# Antibody Fv variants against a CHY-type domain-containing protein

The target is a CHY-type domain-containing protein.

Target sequence: MVTVYGAVVDSATRCVHYHTDVDIIAIKFKCCGRYFPCFQCHNEERGHEVERWNWKDLENEEVVLCGSCKKELTFSEYNDGQAQCKFCSAQFNPKCALHYDLYFDLKKETQ

Starting heavy (HC) and light (LC) chains, each numbered sequentially: VH: EVQLVESGGGLMRPGGSLKLSCAASGFTFSENAMSWVRQTPEKRLEWVAYITRGGSFQYYADTEKGRFTISRDNAKNTLYLQLSSLKIEDTAMYYCVRVDFDDYFIEYWGQGTSVTVSS VL: DIKMTQSPSSMYASLGERVTFTCKASQDIIDYISWFQQRPGKSPKTLIYRNSELLDGVPSRFSGSGSGQDYSLTISSLEYEDMGVYFCLQDLALRDTFGGGTKLELK

All structures and binding outcomes here come from prediction, not measurement.

## HC S56→K / LC I30→R / LC L94→I

In this binder, these swaps greatly reduce predicted binding relative to the starting template. Originally, HC S56 hydrogen-bonds to target D101, LC L94 rests against target K95 and L98, and LC I30 grazes target D21 and V22. The variant cannot be placed reliably, leaving the cause unresolved.

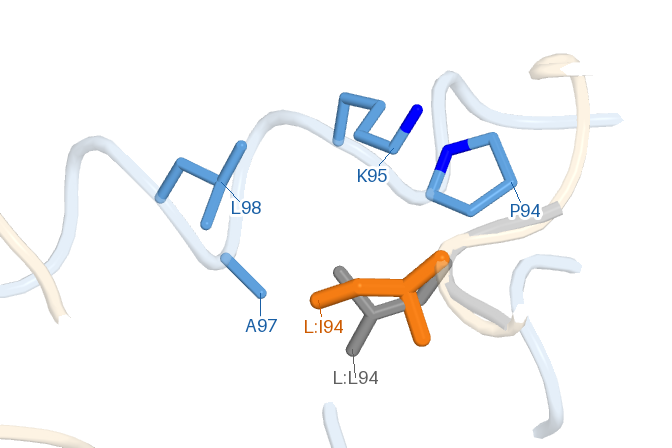
LC L94→I, overlaid on the template's pose near target K95 and L98, with the old side chain gray, the new one orange and target residues blue. Here and below, any dashes link polar atoms that lie close in one sampled model; only those that persist from model to model count as bonds in the text.

## HC A33→K / HC S56→N / HC Y104→V

Consider these swaps together. Relative to the template, predicted affinity is sharply lowered. In the template, HC A33 lies against target L98, while HC Y104 covers target Y18, K95, L98 and H99 and hydrogen-bonds to H99. Lysine may crowd L98, but the variant's pose is too uncertain to tell.

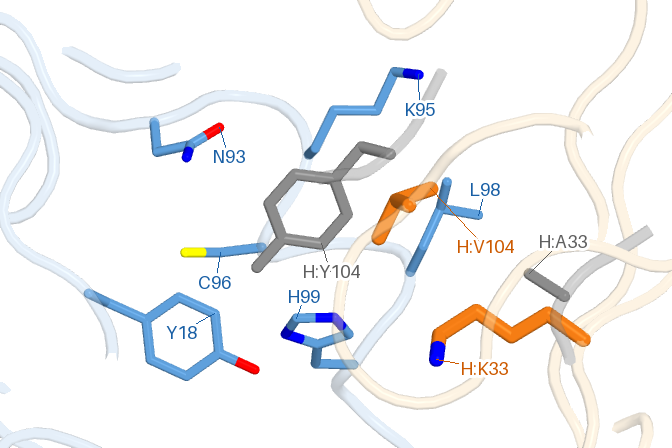
HC Y104→V and A33→K near target K95, L98 and H99.

## HC G54→N / HC Y59→F / HC D102→H / HC Y104→N

This combination yields a tighter predicted binder and becomes the template. HC N104 gives up target Y18 but retains the other contacts of the tyrosine and adds a hydrogen bond to the target K95 backbone. HC H102 now bonds to Y18 through its backbone. HC F59 trades a hydrogen bond to the target A97 backbone for contact with target Y100.

At target D101, HC N54 adds close contact and HC R53 gains a salt bridge, while bonds from HC T52 and G55 lapse. No swap can be credited alone.

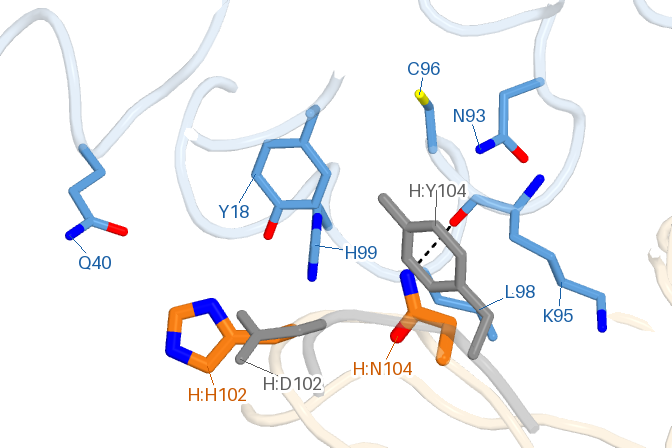
HC Y104→N and D102→H near target Y18, K95 and H99.

## HC S56→D / HC F57→K / HC F59→I / HC H102→L

These swaps greatly weaken predicted binding. HC F57 spans target Y100, D101 and L106, whereas K57 reaches A97 and Y100. HC I59 only brushes target L98, losing the ring's contacts with A97 and Y100. HC D56, like the serine, hardly meets target D101, and the backbone bond at HC 102 shifts from target Y18 to H99. Removing both rings from a largely nonpolar surface is a plausible cause.

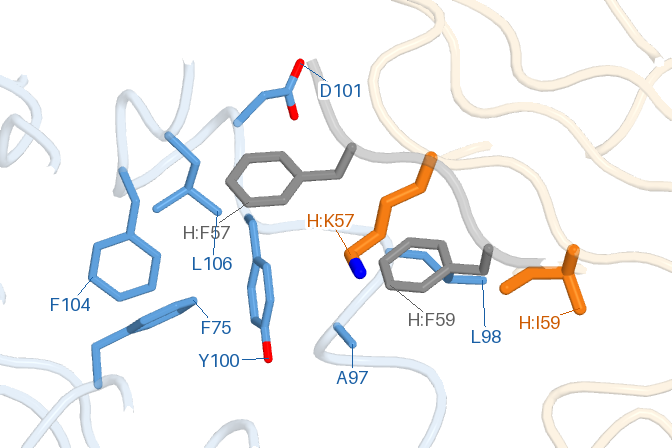
HC F57→K and F59→I near target A97, L98, Y100 and L106.

## HC D103→L / HC N104→S / LC R50→Q / LC A93→L

With these swaps, predicted affinity is lower than the template's. HC S104 still bonds to target K95 but loses L98 and H99, suggesting that serine covers too little of this patch. LC Q50 withdraws from target T20, and the new leucines remain as peripheral as their predecessors. LC D91 also loses its backbone bond to K95.

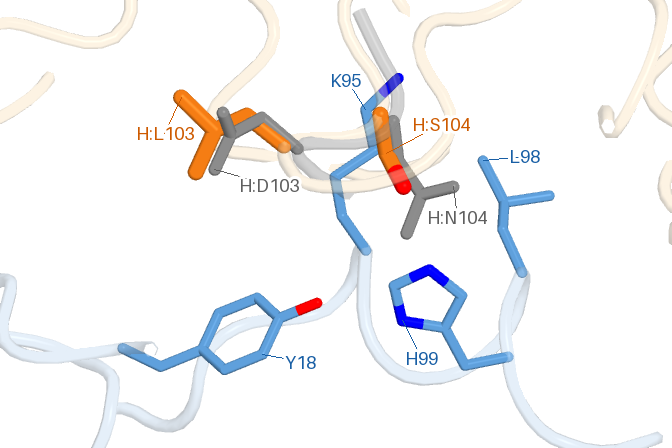
HC N104→S and D103→L near target Y18, K95, L98 and H99.

## HC D103→G / LC Y32→L

This pair gives a much looser predicted binder, with no dependable pose. In the template, LC Y32 lies against target T20 and V22 and hydrogen-bonds to T20, while HC D103 only skims target Y18. Losing the ring may matter, as may glycine's added flexibility in CDR-H3.

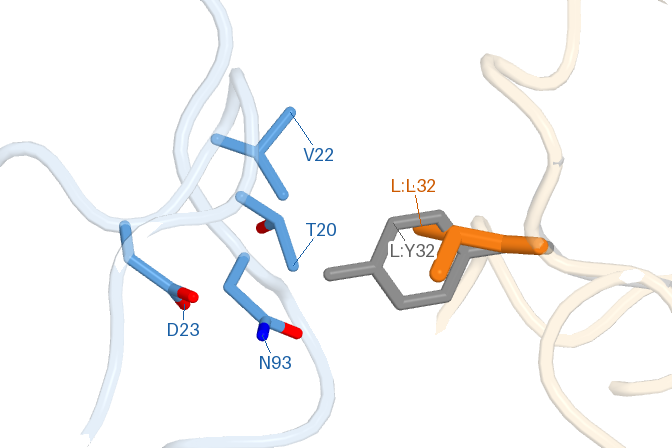
LC Y32→L, overlaid on the template's pose near target T20 and V22.

## HC V99→I / HC H102→V / LC I30→Y / LC D96→W

In this binder, the swaps sharply reduce predicted binding. Tryptophan cannot replace the salt bridge from LC D96 to target K95, a possible cause. The other original residues contact target L98 (HC V99, faintly), Y18 (HC H102) and D21 (LC I30). The variant's placement is too uncertain to assign new contacts.

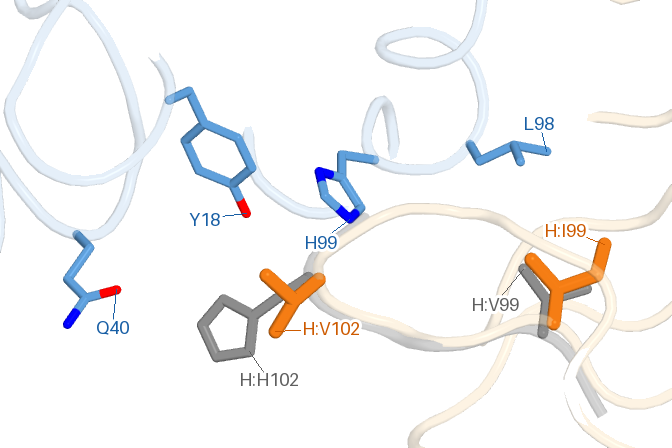
HC H102→V and V99→I near target Y18, L98 and H99.

## HC G55→Q / HC S56→Y / LC D91→E

Taken together, these swaps lower predicted affinity. HC Q55, like the glycine, has no stable contact, and HC Y56 exchanges a faint contact with target D101 for faint ones with D105, L106 and K108. LC E91 replaces a backbone bond to target K95 with a salt bridge, while HC Y50 and T52 lose packing against K95 and D101, respectively. The added charge pair apparently fails to compensate.

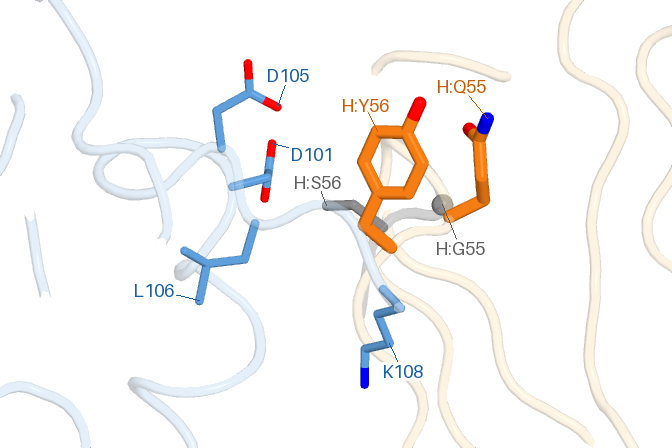
HC S56→Y and G55→Q near target D101, D105, L106 and K108.

## HC R53→I / HC N104→P / LC Y32→F

The resulting variant is predicted to bind more tightly and becomes the template. HC I53 replaces the salt bridge to target D101 with a backbone hydrogen bond, and HC T52 and S56 regain their bonds to D101. HC P104 still nestles against target K95, L98 and H99, and LC F32 against T20 and V22, although both lose hydrogen bonds. Shape may matter more than polarity here, and proline may stiffen CDR-H3, but the contributions are not separable.

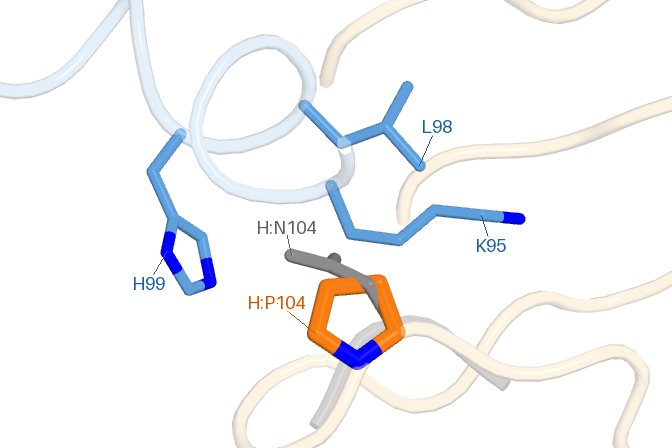
HC N104→P near target K95, L98 and H99.

## HC Y50→D / HC N54→D / HC F57→M / LC L94→F

These swaps greatly reduce predicted binding. HC Y50 bonds to target K95 and touches L98, but D50 scarcely reaches either, and LC F94 abandons the same pair. HC D54 forms a salt bridge with target R52 yet sits near the like charges of D101 and D105. HC M57 loses contact with D101, and HC T52 and S56 lose their bonds to it. Both lost packing and repulsion probably contribute.

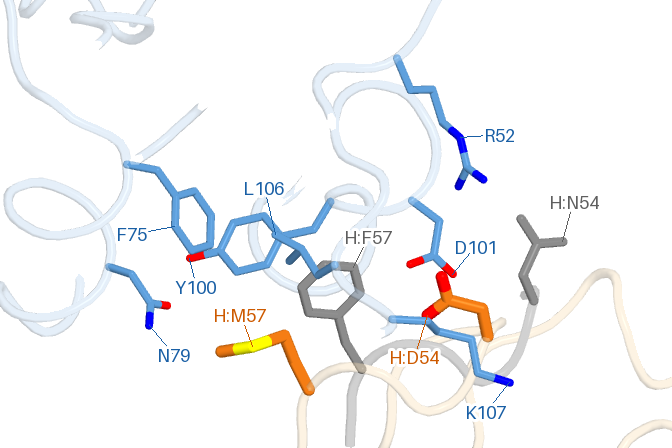
HC N54→D and F57→M near target R52, Y100, D101 and L106.

## HC N54→G / HC S56→D / HC F59→Y / LC I30→V

Here, predicted affinity is about the same, and the template is retained. HC D56 loses the serine's bond to target D101 and forms salt bridges with target R52 and K107, perhaps offset by repulsion from D101 and D105. HC G54 keeps the backbone bond to D101, HC Y59 trades target Y100 contact for a bond to the A97 backbone, and LC V30 still meets target D21.

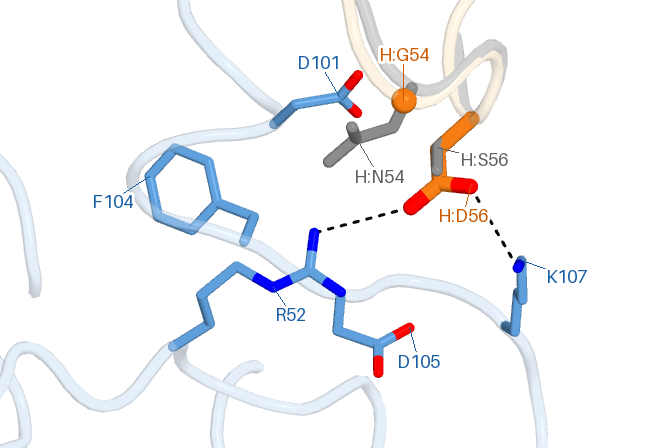
HC S56→D and N54→G near target R52, D101, D105 and K107.

## HC P104→Y / LC L92→Y / LC L94→Y

This set of tyrosines gives a looser predicted binder. HC Y104 regains target Y18 and the hydrogen bond to H99, and LC Y92 makes firmer contact with target Q91. However, LC Y94 moves from target K95 and L98 to P94, and HC Y50 loses its bond to K95. The larger rings may fit less well around K95 despite their added contacts.

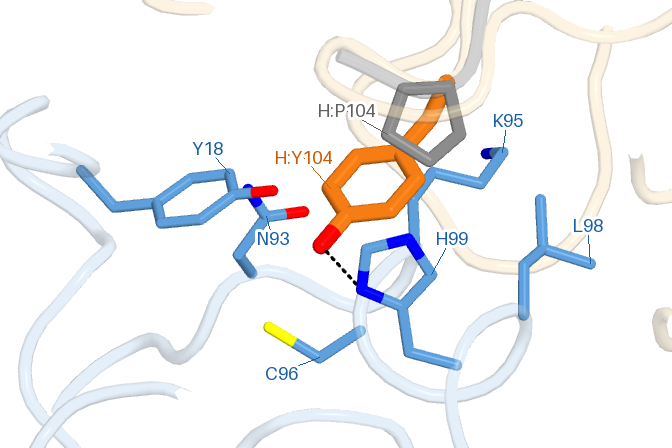
HC P104→Y near target Y18, K95, L98 and H99.

## HC Y50→F / HC F59→Y

In this binder, the pair greatly weakens predicted binding. HC F50 keeps target L98 but cannot hydrogen-bond to K95, and HC Y59 loses steady contact with target A97, L98 and Y100. Because Y59 is tolerated in earlier variants, suspicion falls on removing the HC Y50 hydroxyl, or on the combination.

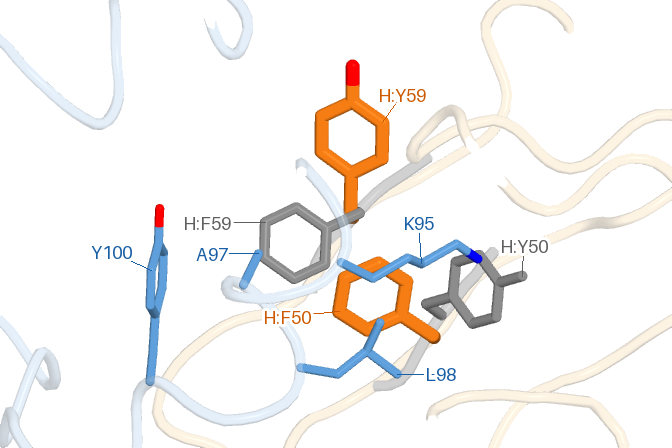
HC Y50→F and F59→Y near target K95, A97, L98 and Y100.

## HC I53→R / HC H102→D

Consider these reversions to the starting residues. Predicted affinity is lowered. HC D102 preserves the backbone bond to target Y18. HC R53, however, only grazes target D101 and L102, losing isoleucine's backbone bond to D101, and HC S56 loses its bond too. A looser hold on D101 may explain the decline.

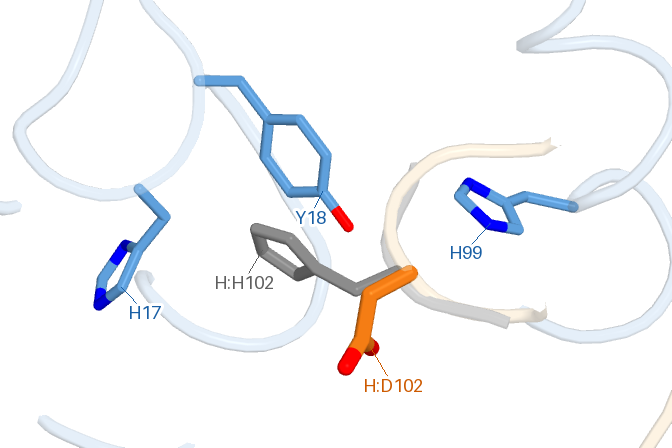
HC H102→D near target H17, Y18 and H99.

## HC S56→G / LC D91→G

The resulting variant is a tighter predicted binder and becomes the template. HC G56 bonds to target D101 through its backbone in place of the serine's bond, and LC G91 turns simple contact with target K95 into a backbone hydrogen bond. Glycine may let each loop approach more closely. HC Y50 loses its bond to K95, so that bond appears dispensable here.

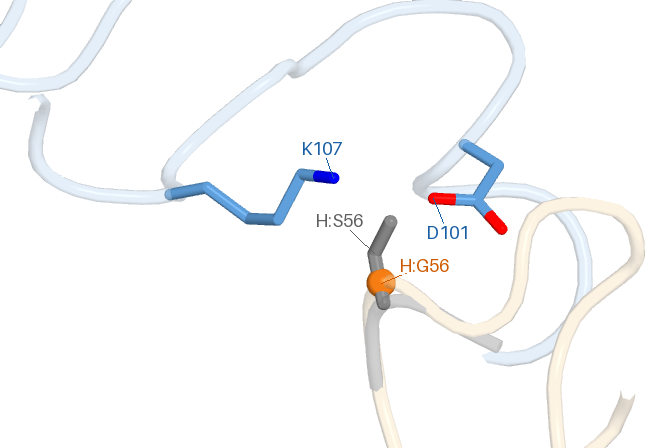
HC S56→G near target D101 and K107.

## HC T52→N / LC G91→A / LC D96→E

These swaps sharply reduce predicted binding. HC N52 loses threonine's contact with target L98 and its hydrogen bond to D101. The backbone bonds from HC G55 and G56 to D101 also disappear, although HC N54 gains a bond. LC A91 and E96 preserve the backbone bond and salt bridge to target K95, pointing to CDR-H2 as the likelier source of the loss.

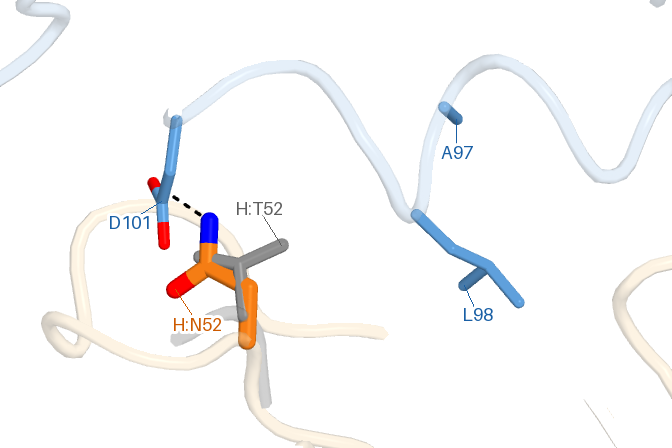
HC T52→N near target A97, L98 and D101.

## Final design and target preferences

The best design is predicted to bind far more tightly than the start, with a confidently modelled interface. It carries HC R53→I / G54→N / S56→G / Y59→F / D102→H / Y104→P and LC Y32→F / D91→G.

Final sequences: VH: EVQLVESGGGLMRPGGSLKLSCAASGFTFSENAMSWVRQTPEKRLEWVAYITINGGFQFYADTEKGRFTISRDNAKNTLYLQLSSLKIEDTAMYYCVRVDFHDPFIEYWGQGTSVTVSS VL: DIKMTQSPSSMYASLGERVTFTCKASQDIIDFISWFQQRPGKSPKTLIYRNSELLDGVPSRFSGSGSGQDYSLTISSLEYEDMGVYFCLQGLALRDTFGGGTKLELK

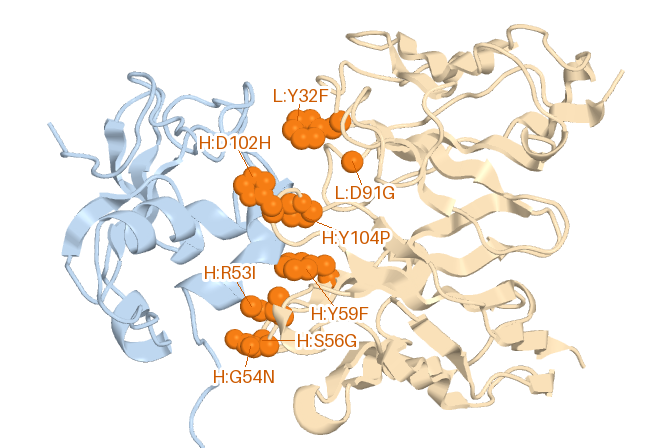
The final complex, with the target pale blue, the binder pale orange and side chains that differ from the start as orange spheres.

The predictions favor a hydrogen-bonding cradle around target D101, built from HC T52 and the backbone of HC 53–56, with glycines at 55 and 56. Target K95 is best served by an acid at LC 96 and a backbone bond from glycine at LC 91. The surface around target L98, H99, Y100 and L106 suits tyrosine at HC 50, aromatic rings at HC 57 and 59, compact proline at HC 104 and leucine at LC 94. At the edges, phenylalanine at LC 32 covers target T20 and V22, while the backbones of HC F101 and H102 bond to target H99 and Y18.

Although no swap is tested alone, the predictions argue against removing the rings at HC 50, HC 57, HC 59 or LC 32, placing a ring at LC 94, or disturbing HC T52. Variants adding acids near target D101 bring no predicted gain, even when new salt bridges form.